The target is 6-carboxy-5,6,7,8-tetrahydropterin synthase from Lactobacillales.

Target sequence: MIITKTFSFDMAHMLDGHDGKCNNLHGHTYQLKVALQGNVCQTGAKSGMIRDYGDIKQCVKMTILDFFDHAFVYDETREIERQIATLLANDGRKIYRLTKRTTAENISQVIFRLLKSHMPELTYIELFETQSSSCIYGEVDEK

Starting minibinder sequence: GSMTRRERAEELADRVFEIAEKEGIEVTITREQLTRLIEAGPTDDLEEWMEQILANYRRKAANQ

The two are predicted to dock like this:
């Protein structure tokens, strides 16, 4: 049995070195689905649940939404991306540093690792850059 | 041997709480939650990741 919950956040980025339009600064409204698998609790206030949806919401807020939402996410290996991030940070704006290109695939791995450390029941996430395009990354990909 | 990633994250979480107390910033998560957040960071430079976390708390405090 798998339970899911969906969240949304906005980020701006660029893919420096890309040969198409994504090399320009642009943004997405990402949708994030988190999927948990585990034993249904048999006793107590949470009987009948794998995990309380309110607990899932709080965990995603503290690990993902509070850091990602309305941030400029950037690849620290790209000089132009670092220069923009430095300018933004010096003016008190929200940034998020990655060690790799800010593709959905790389962002999904970061999201999974942050959430898994707080939700052992997490089996996969699905990150949508658009309504029709997503990346699924999960525990099987870590093995 | 060398300090584990978990042990390093524990030290950095302690620093965040010390800095937050000195600056009057509220950290609304537990020390264990902060340690896990630091340990799970997207980089091997955990001190830099801690600085990003701290900057986020400072920004939230400034917006209140």
């Amino acid at each position: 049995m798998i339970i899911t919950k969906t969240f949304s956040f906005d980020m701006a980025h660029m893919l420096d070195g890309h040969d198409g339009k994504c090399n320009n600064l642009h943004g997405h409204t990402y949708q994030l689905k988190v999927a948990l698998q585990g034993n249904v609790c048999q006793t107590g206030a949470k009987s009948g649940m794998i995990r309380d949806y309110g607990d899932i919401k709080q965990c995603v807020k503290m690990t993902i939404l509070d850091f990602f939402d309305h941030a400029f996410v950037y690849d620290e290996t790209r000089e132009i991306e670092r220069q923009i991030a430095t300018l933004l940070a010096n003016d008190g704006r929200k940034i998020y540093r990655l060690t790799k290109r800010t593709t959905a695939e790389n962002i999904s791995q970061v999201i999974f690792r942050l959430l898994k450390s707080h939700m052992p029941e997490l089996t996969y996430i699905e990150l949508f850059e658009t309504q029709s395009s997503s990346c699924i990354y999960g525990e099987v990909d870590e093995k | 041997g060398s300090m584990t990633r978990r042990e390093r994250a524990e030290e950095l979480a302690d620093r965040v709480f010390e800095i937050a107390e000195k600056e009057g910033i509220e950290v609304t998560i537990t020390r264990e939650q902060l340690t896990r957040l630091i340990e799970a960071g997207p980089t091997d430079d955990l001190e830099e990741w801690m600085e990003q976390i701290l900057a986020n708390y400072r920004r939230k405090a400034a917006n209140q």

All structures here are computed rather than measured, so every effect on binding is a prediction.

The first candidate carries R36->F + L37->M + A40->V, and its predicted hold on the target is far looser. In the parent sequence these residues line the binder's second helix: R36 lies against target S117 and H118, L37 against target T63 and F67, and A40 against target L114. The candidate cannot be placed reliably, so its contacts are unknown. Crowding by the new ring or the branched valine is plausible, and the edits are dropped.

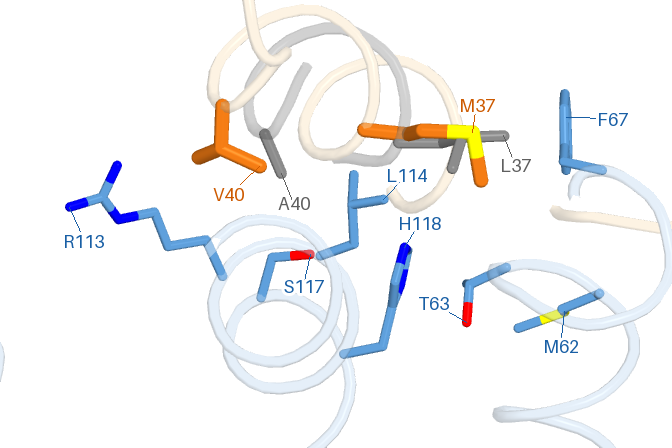
L37->M and A40->V near target T63, F67 and L114, with old side chains in gray, new ones in orange and target residues in blue. Here and below, any dashes link polar atoms that lie close in one sampled model; the text goes by what most predictions agree on, which may be fewer bonds.

The binder bearing R5->K + T43->P + E48->Q is predicted to engage the target about as tightly as the parent sequence does. Position 5 lies outside the interface, and proline at loop position 43 gives up only a glancing contact with target T99. On the third helix, Q48 trades a salt bridge to target R97 for a hydrogen bond, while binder D45 picks up a salt bridge to that arginine, which may compensate. The parent sequence is retained.

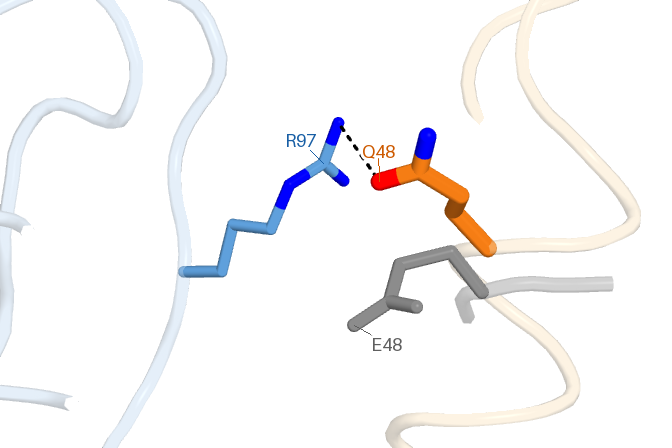
E48->Q beside target R97.

For R36->I + R59->G, the prediction is a large setback, and neither edit is kept. Binder R36 originally rests on target S117 and H118, and binder R59, on the third helix, on target K94. No dependable binding geometry emerges for the candidate. Glycine removes the side chain that meets K94, and both glycine and the beta-branched isoleucine favor helices less than arginine does, so either edit could be responsible.

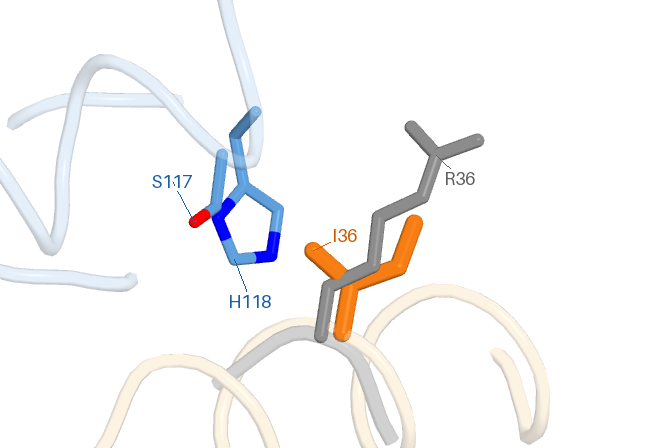
R36->I beside target S117 and H118.

The computed outcome of E48->K + N56->D is a large loss of binding. The candidate's position on the target is unresolved, and it is discarded, but the original contacts suggest an electrostatic cause. Lysine replaces the acidic partner of target R97 with a like charge. Aspartate puts a negative charge where binder N56 touches the nonpolar ring of target F67, next to the acidic target D66.

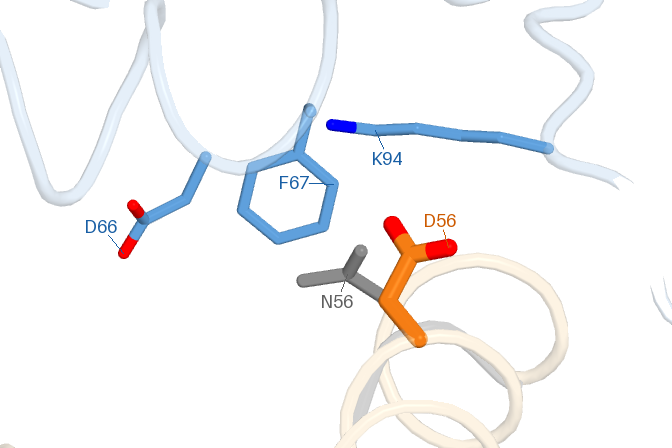
N56->D near target D66, F67 and K94, with the candidate overlaid on the parent's pose.

With G41->S + I53->V, the modeled hold on the target is looser, and the parent sequence stands. Serine in the binder's loop loses the glycine's faint contact with target L114, although binder T43 now meets target T99. On the third helix, V53 still reaches target F67 but has one carbon fewer than isoleucine. Thinner cover of that ring, or loss of the glycine's backbone freedom, may account for the decline.

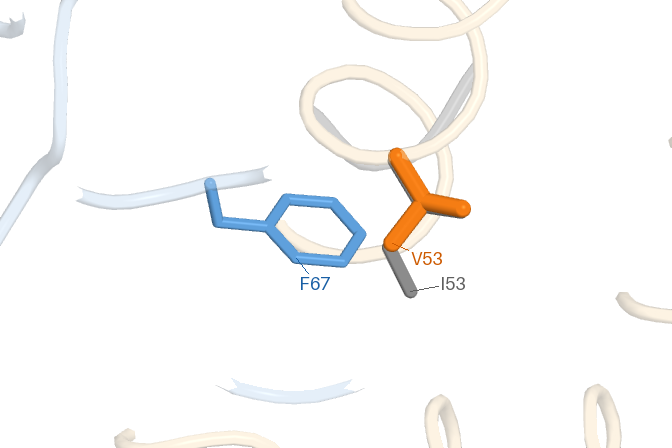
I53->V beside target F67.

The binder bearing Q33->Y + A40->L is expected to engage the target far less tightly, and is set aside. Binder Q33, on the second helix, normally contacts target M62 and hydrogen-bonds through its backbone to target H118, while A40 sits against target L114. Both replacements are bulkier, and no credible complex is obtained. This is a second large loss involving a bigger residue at 40, which suggests limited room there without isolating the cause.

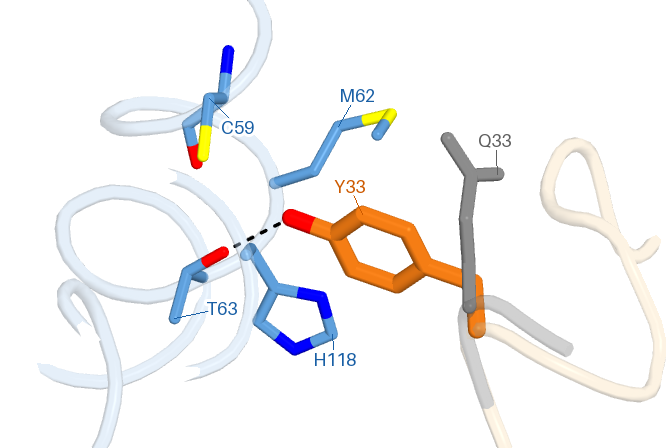
Q33->Y among target C59, M62, T63 and H118.

In the prediction, Q52->L + N56->W + R59->H amounts to a large setback. All three edits fall on the third helix, and they leave the binding mode undetermined. Leucine has no side-chain amide to reproduce the hydrogen bond from binder Q52 to the backbone of target R97. Tryptophan may be too large for the space beside target F67, and histidine offers target K94 a shorter side chain. None is carried forward.

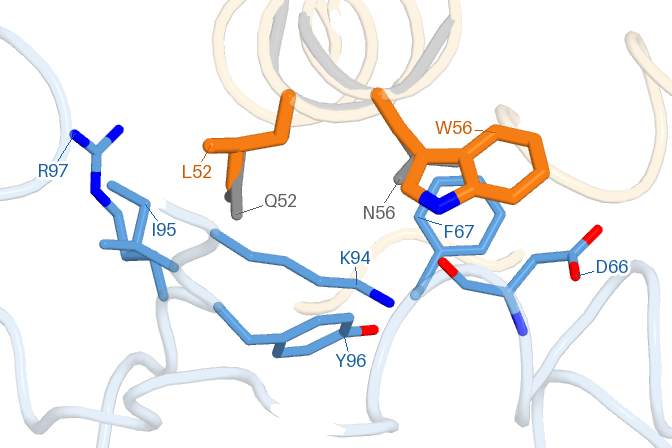
N56->W and Q52->L near target D66, F67, Y96 and R97, with the candidate overlaid on the parent's pose.

The outcome of I29->M + N56->T is a predicted gain in binding, and this candidate becomes the parent sequence. M29, in a binder loop, preserves the contact with target M62. T56 touches target D66 as well as F67, and binder K60 settles against D66, its salt-bridge partner. Binder Q33 loses its packing with target M62, as does R36 with target H118 and Q52 with target R97. Threonine's small, uncharged, methyl-bearing side chain may suit this spot better than aspartate or tryptophan, though methionine could share the credit.

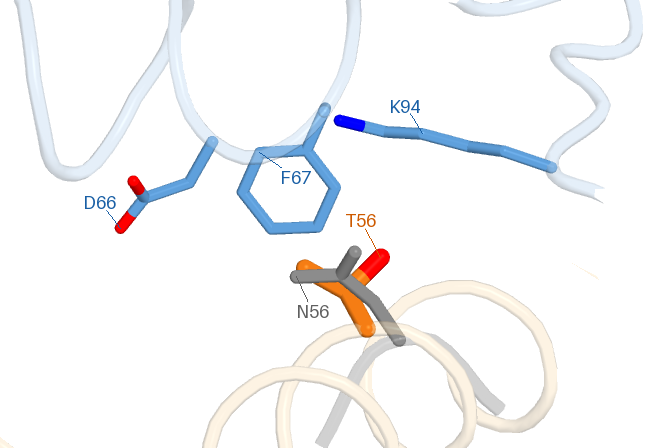
N56->T near target D66, F67 and K94.

Introducing L37->F + E48->A tightens the predicted hold on the target, and both edits enter the parent sequence. Binder L37 contacts target T63, F67 and H118; phenylalanine keeps these and extends to target L114. Binder M29 also gains target T63 and H118, and binder W49 gains target L114. A48 only grazes target R97, so the glutamate's salt bridge is dispensable here. The likeliest source of the gain is fuller occupation of the largely nonpolar space between the target's helices.

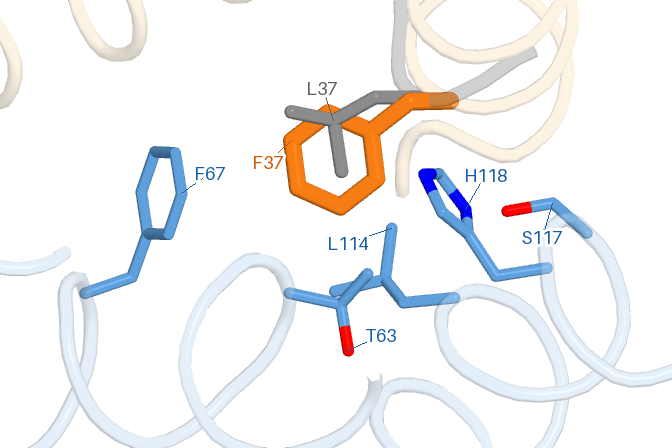
L37->F among target T63, F67, L114, S117 and H118.

The binder bearing A40->N + A48->K + R59->K is predicted to engage the target far less tightly than the parent sequence, which is kept. Its placement is too uncertain to show contacts. Asparagine brings a larger, polar group to target L114, and K48 again sets a positive charge near target R97. Lysine at 59 lacks the guanidinium of R59, which in this parent hydrogen-bonds to the backbone of target R93. Any of these could contribute.

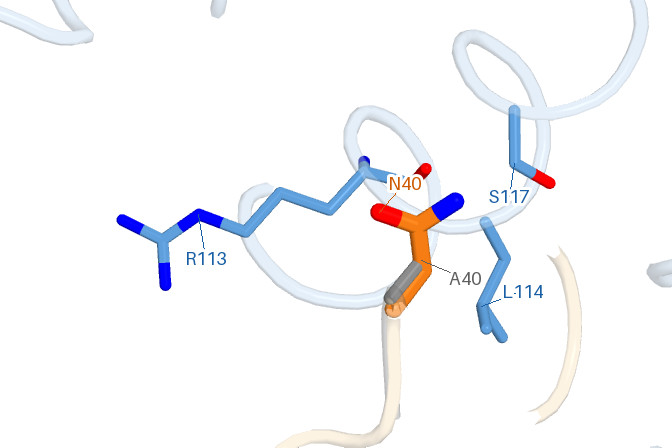
A40->N near target R113, L114 and S117, with the candidate overlaid on the parent's pose.

Q33->M + F37->Y registers as a predicted setback and is not adopted. Y37 retains the phenylalanine's contacts and adds a hydrogen bond to the backbone of target T63. M33 stays against target H118, forms a backbone hydrogen bond to it and reaches target M62. However, binder M29 loses both M62 and H118, and binder K60 no longer lies snugly against target D66. The new methionine may be displacing its neighbor rather than enlarging the interface.

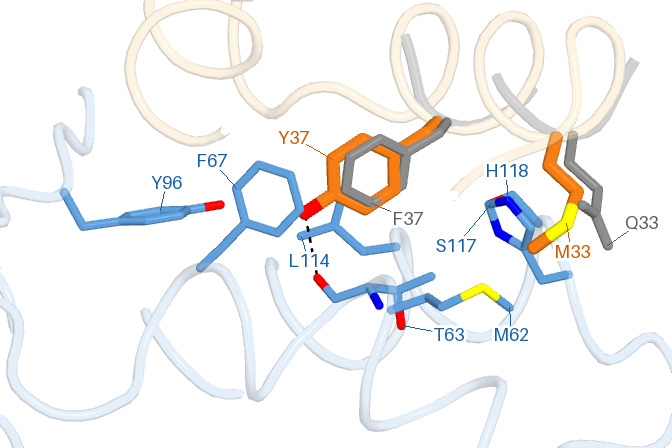
F37->Y and Q33->M near target M62, T63, F67, L114 and H118.

The modeled outcome of Q52->D + I53->Y is a large loss of binding, so the parent sequence continues. D52 forms a salt bridge with target R97, but gives up the glutamine's hydrogen bond to the R97 backbone and its contact with target Y96. Y53 still meets target F67, now joined by binder Y57, while binder M29 loses target T63 and W49 loses target L114. A charge pair appears to be a poor substitute for the glutamine's fit, although the bulkier residue at 53 may also disturb the packing.

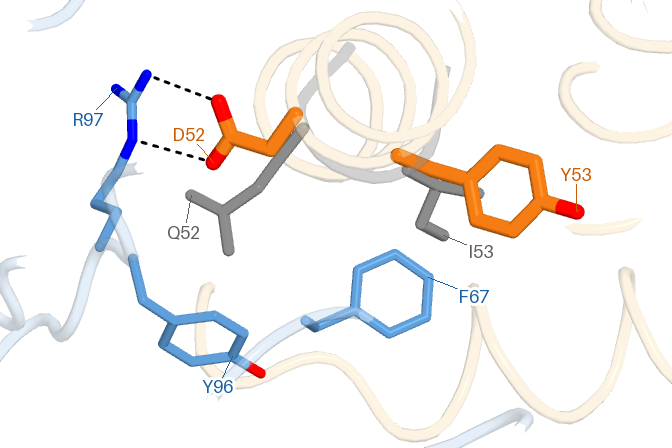
Q52->D and I53->Y near target F67, Y96 and R97.

With R36->M + K60->R, the binder's computed hold is looser, and the edits are dropped. M36 only brushes target S117, against which the arginine rested. Near the end of the third helix, R60 keeps the salt bridge to target D66 and remains close to the like charge of target K61, but loses the lysine's close packing with D66. Binder M29 also loses target T63. Conserving the charge at 60 evidently does not conserve the fit, though the edits' effects cannot be separated.

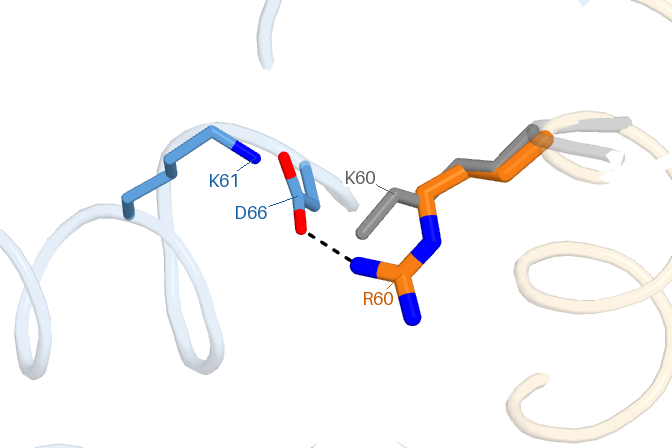
K60->R beside target K61 and D66.

The binder bearing M29->E + R59->Y is expected to engage the target about as tightly as the parent sequence, which stays in place. E29 keeps target M62 but loses T63 and H118. Y59 lies along target K94 without the arginine's hydrogen bond to the backbone of target R93, and binder W49 gains target F67. Neither methionine nor arginine therefore seems essential, and packing against K94 may matter more than charge at 59.

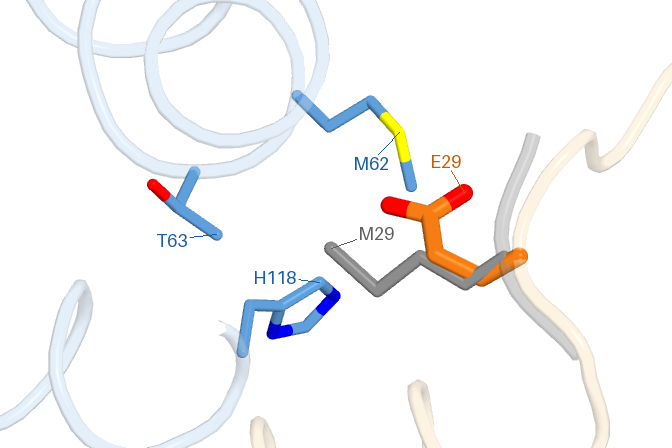
M29->E near target M62, T63 and H118.

For Q33->Y + F37->Q, the prediction is a setback, and neither edit is retained. Y33 contacts target C59, M62 and H118 and hydrogen-bonds to target T63 and the C59 backbone. Q37 hydrogen-bonds to target H118 and the T63 backbone, but abandons target F67 and L114. Binder M29 shifts from T63 and H118 to F67, and binder K60 loses its packing with target D66. The added polar bonds apparently do not repay the lost nonpolar contact.

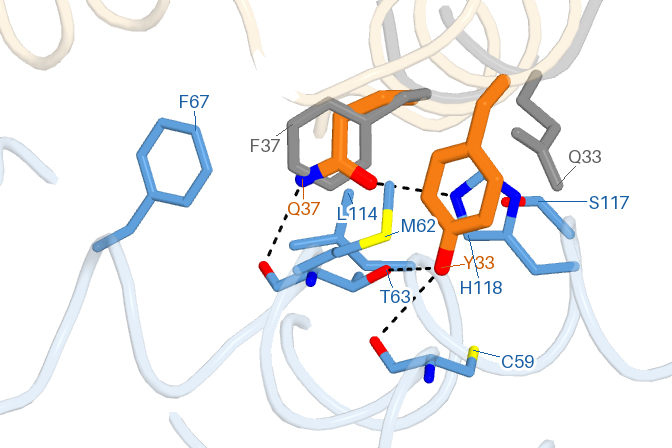
F37->Q and Q33->Y near target C59, M62, T63, F67, L114 and H118.

The predicted outcome of R36->N + F37->Y is no real change in binding, and the parent sequence is unaltered. N36 makes only marginal contact with target S117, so a close fit there seems unnecessary. Y37 again preserves the ring's contacts and hydrogen-bonds to the backbone of target T63. Tyrosine thus appears tolerated, which points to Q33->M as the more probable cause of the earlier loss with Q33->M + F37->Y.

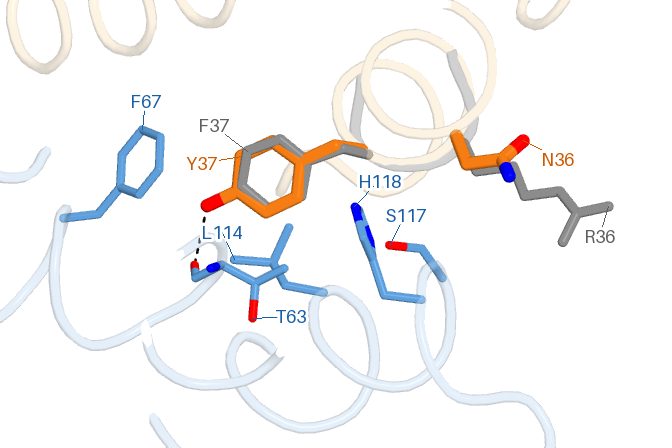
F37->Y and R36->N near target T63, F67, L114, S117 and H118.

With G1->S + T28->P + A48->G, the predicted hold on the target is tighter, and the candidate becomes the parent sequence. Position 1 stays clear of the target, P28 grazes target M62 as threonine did, and G48 remains at the fringe of target R97. Binder Q52 loses its packing with R97. These contacts do not explain the gain. Proline might steady the loop that presents binder M29, but no candidate tests it alone.

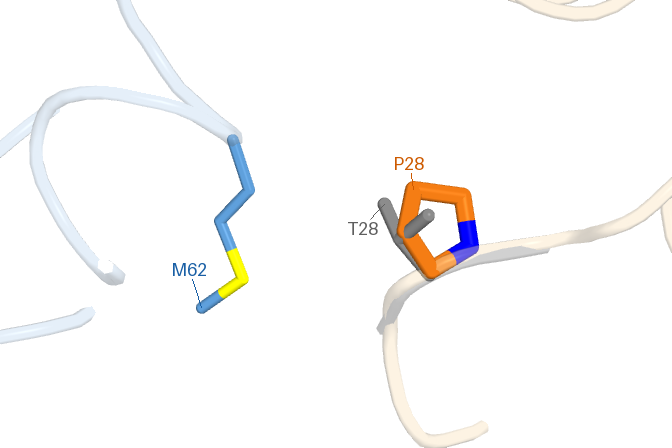
T28->P beside target M62.

The binder bearing S2->N + E18->A + T35->I is predicted to engage the target about as tightly as the parent sequence does. The edits lie at the N-terminus, in the first helix and in the second helix, respectively. None of these positions makes a lasting target contact before or after, which fits the neutral result, and the edits are not kept.

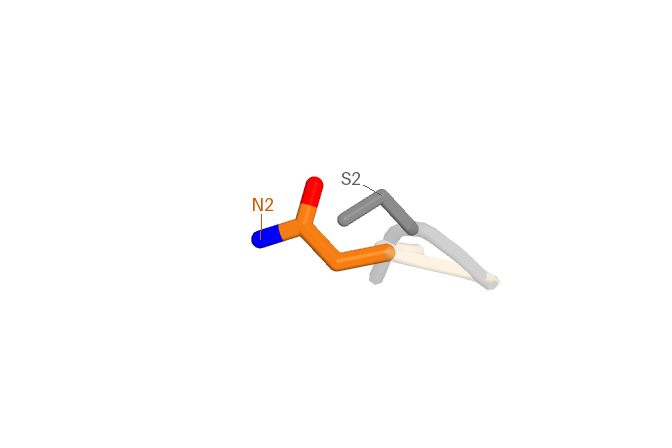
S2->N, with no target residue close enough to be drawn.

The best design overall carries G1->S + T28->P + I29->M + L37->F + E48->G + N56->T. It is predicted to bind far better than the starting design, and its interface is modeled with confidence.

Final sequence: SSMTRRERAEELADRVFEIAEKEGIEVPMTREQLTRFIEAGPTDDLEGWMEQILATYRRKAANQ

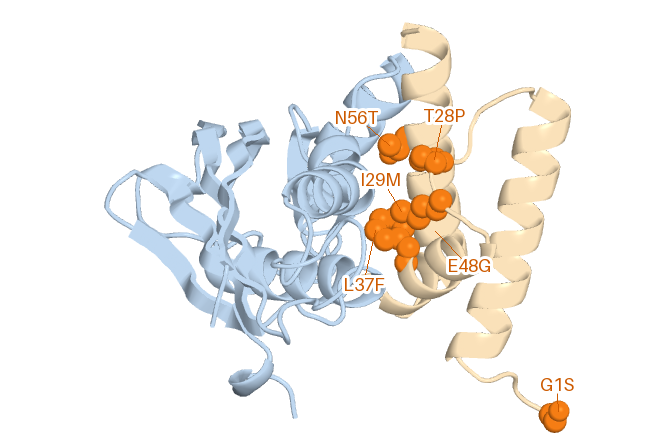
The final complex, with the target in pale blue, the binder in pale orange and side chains that differ from the start as orange spheres.

Because edits are always combined, preferences at single positions remain inferences. The predictions favor a binder that covers the target's largely nonpolar patch around T63, F67, L114 and H118. Binder position 37 does best with an aromatic ring, phenylalanine or tyrosine, supported by W49 against target F67 and Y96, I53 against F67, and a small, uncharged threonine at 56. Alanine is favored at binder position 40, facing target L114, and glutamine at 33, facing target H118. Methionine at 29 covers target M62 and H118, but appears replaceable.

Around this patch, the models favor binder Q52 bonding to the backbone of target R97, D45 pairing with its charge, and K60 pairing with target D66. Binder P42 meets target L98, T99 and V110, and arginine or tyrosine at 59 lies along target K94. Position 48 needs no acid and can be very small. The predictions discourage lysine at 48, larger residues at 33 or 40, aspartate or tryptophan at 56, replacement of Q52 or I53, and trading the ring at 37 for extra hydrogen bonds.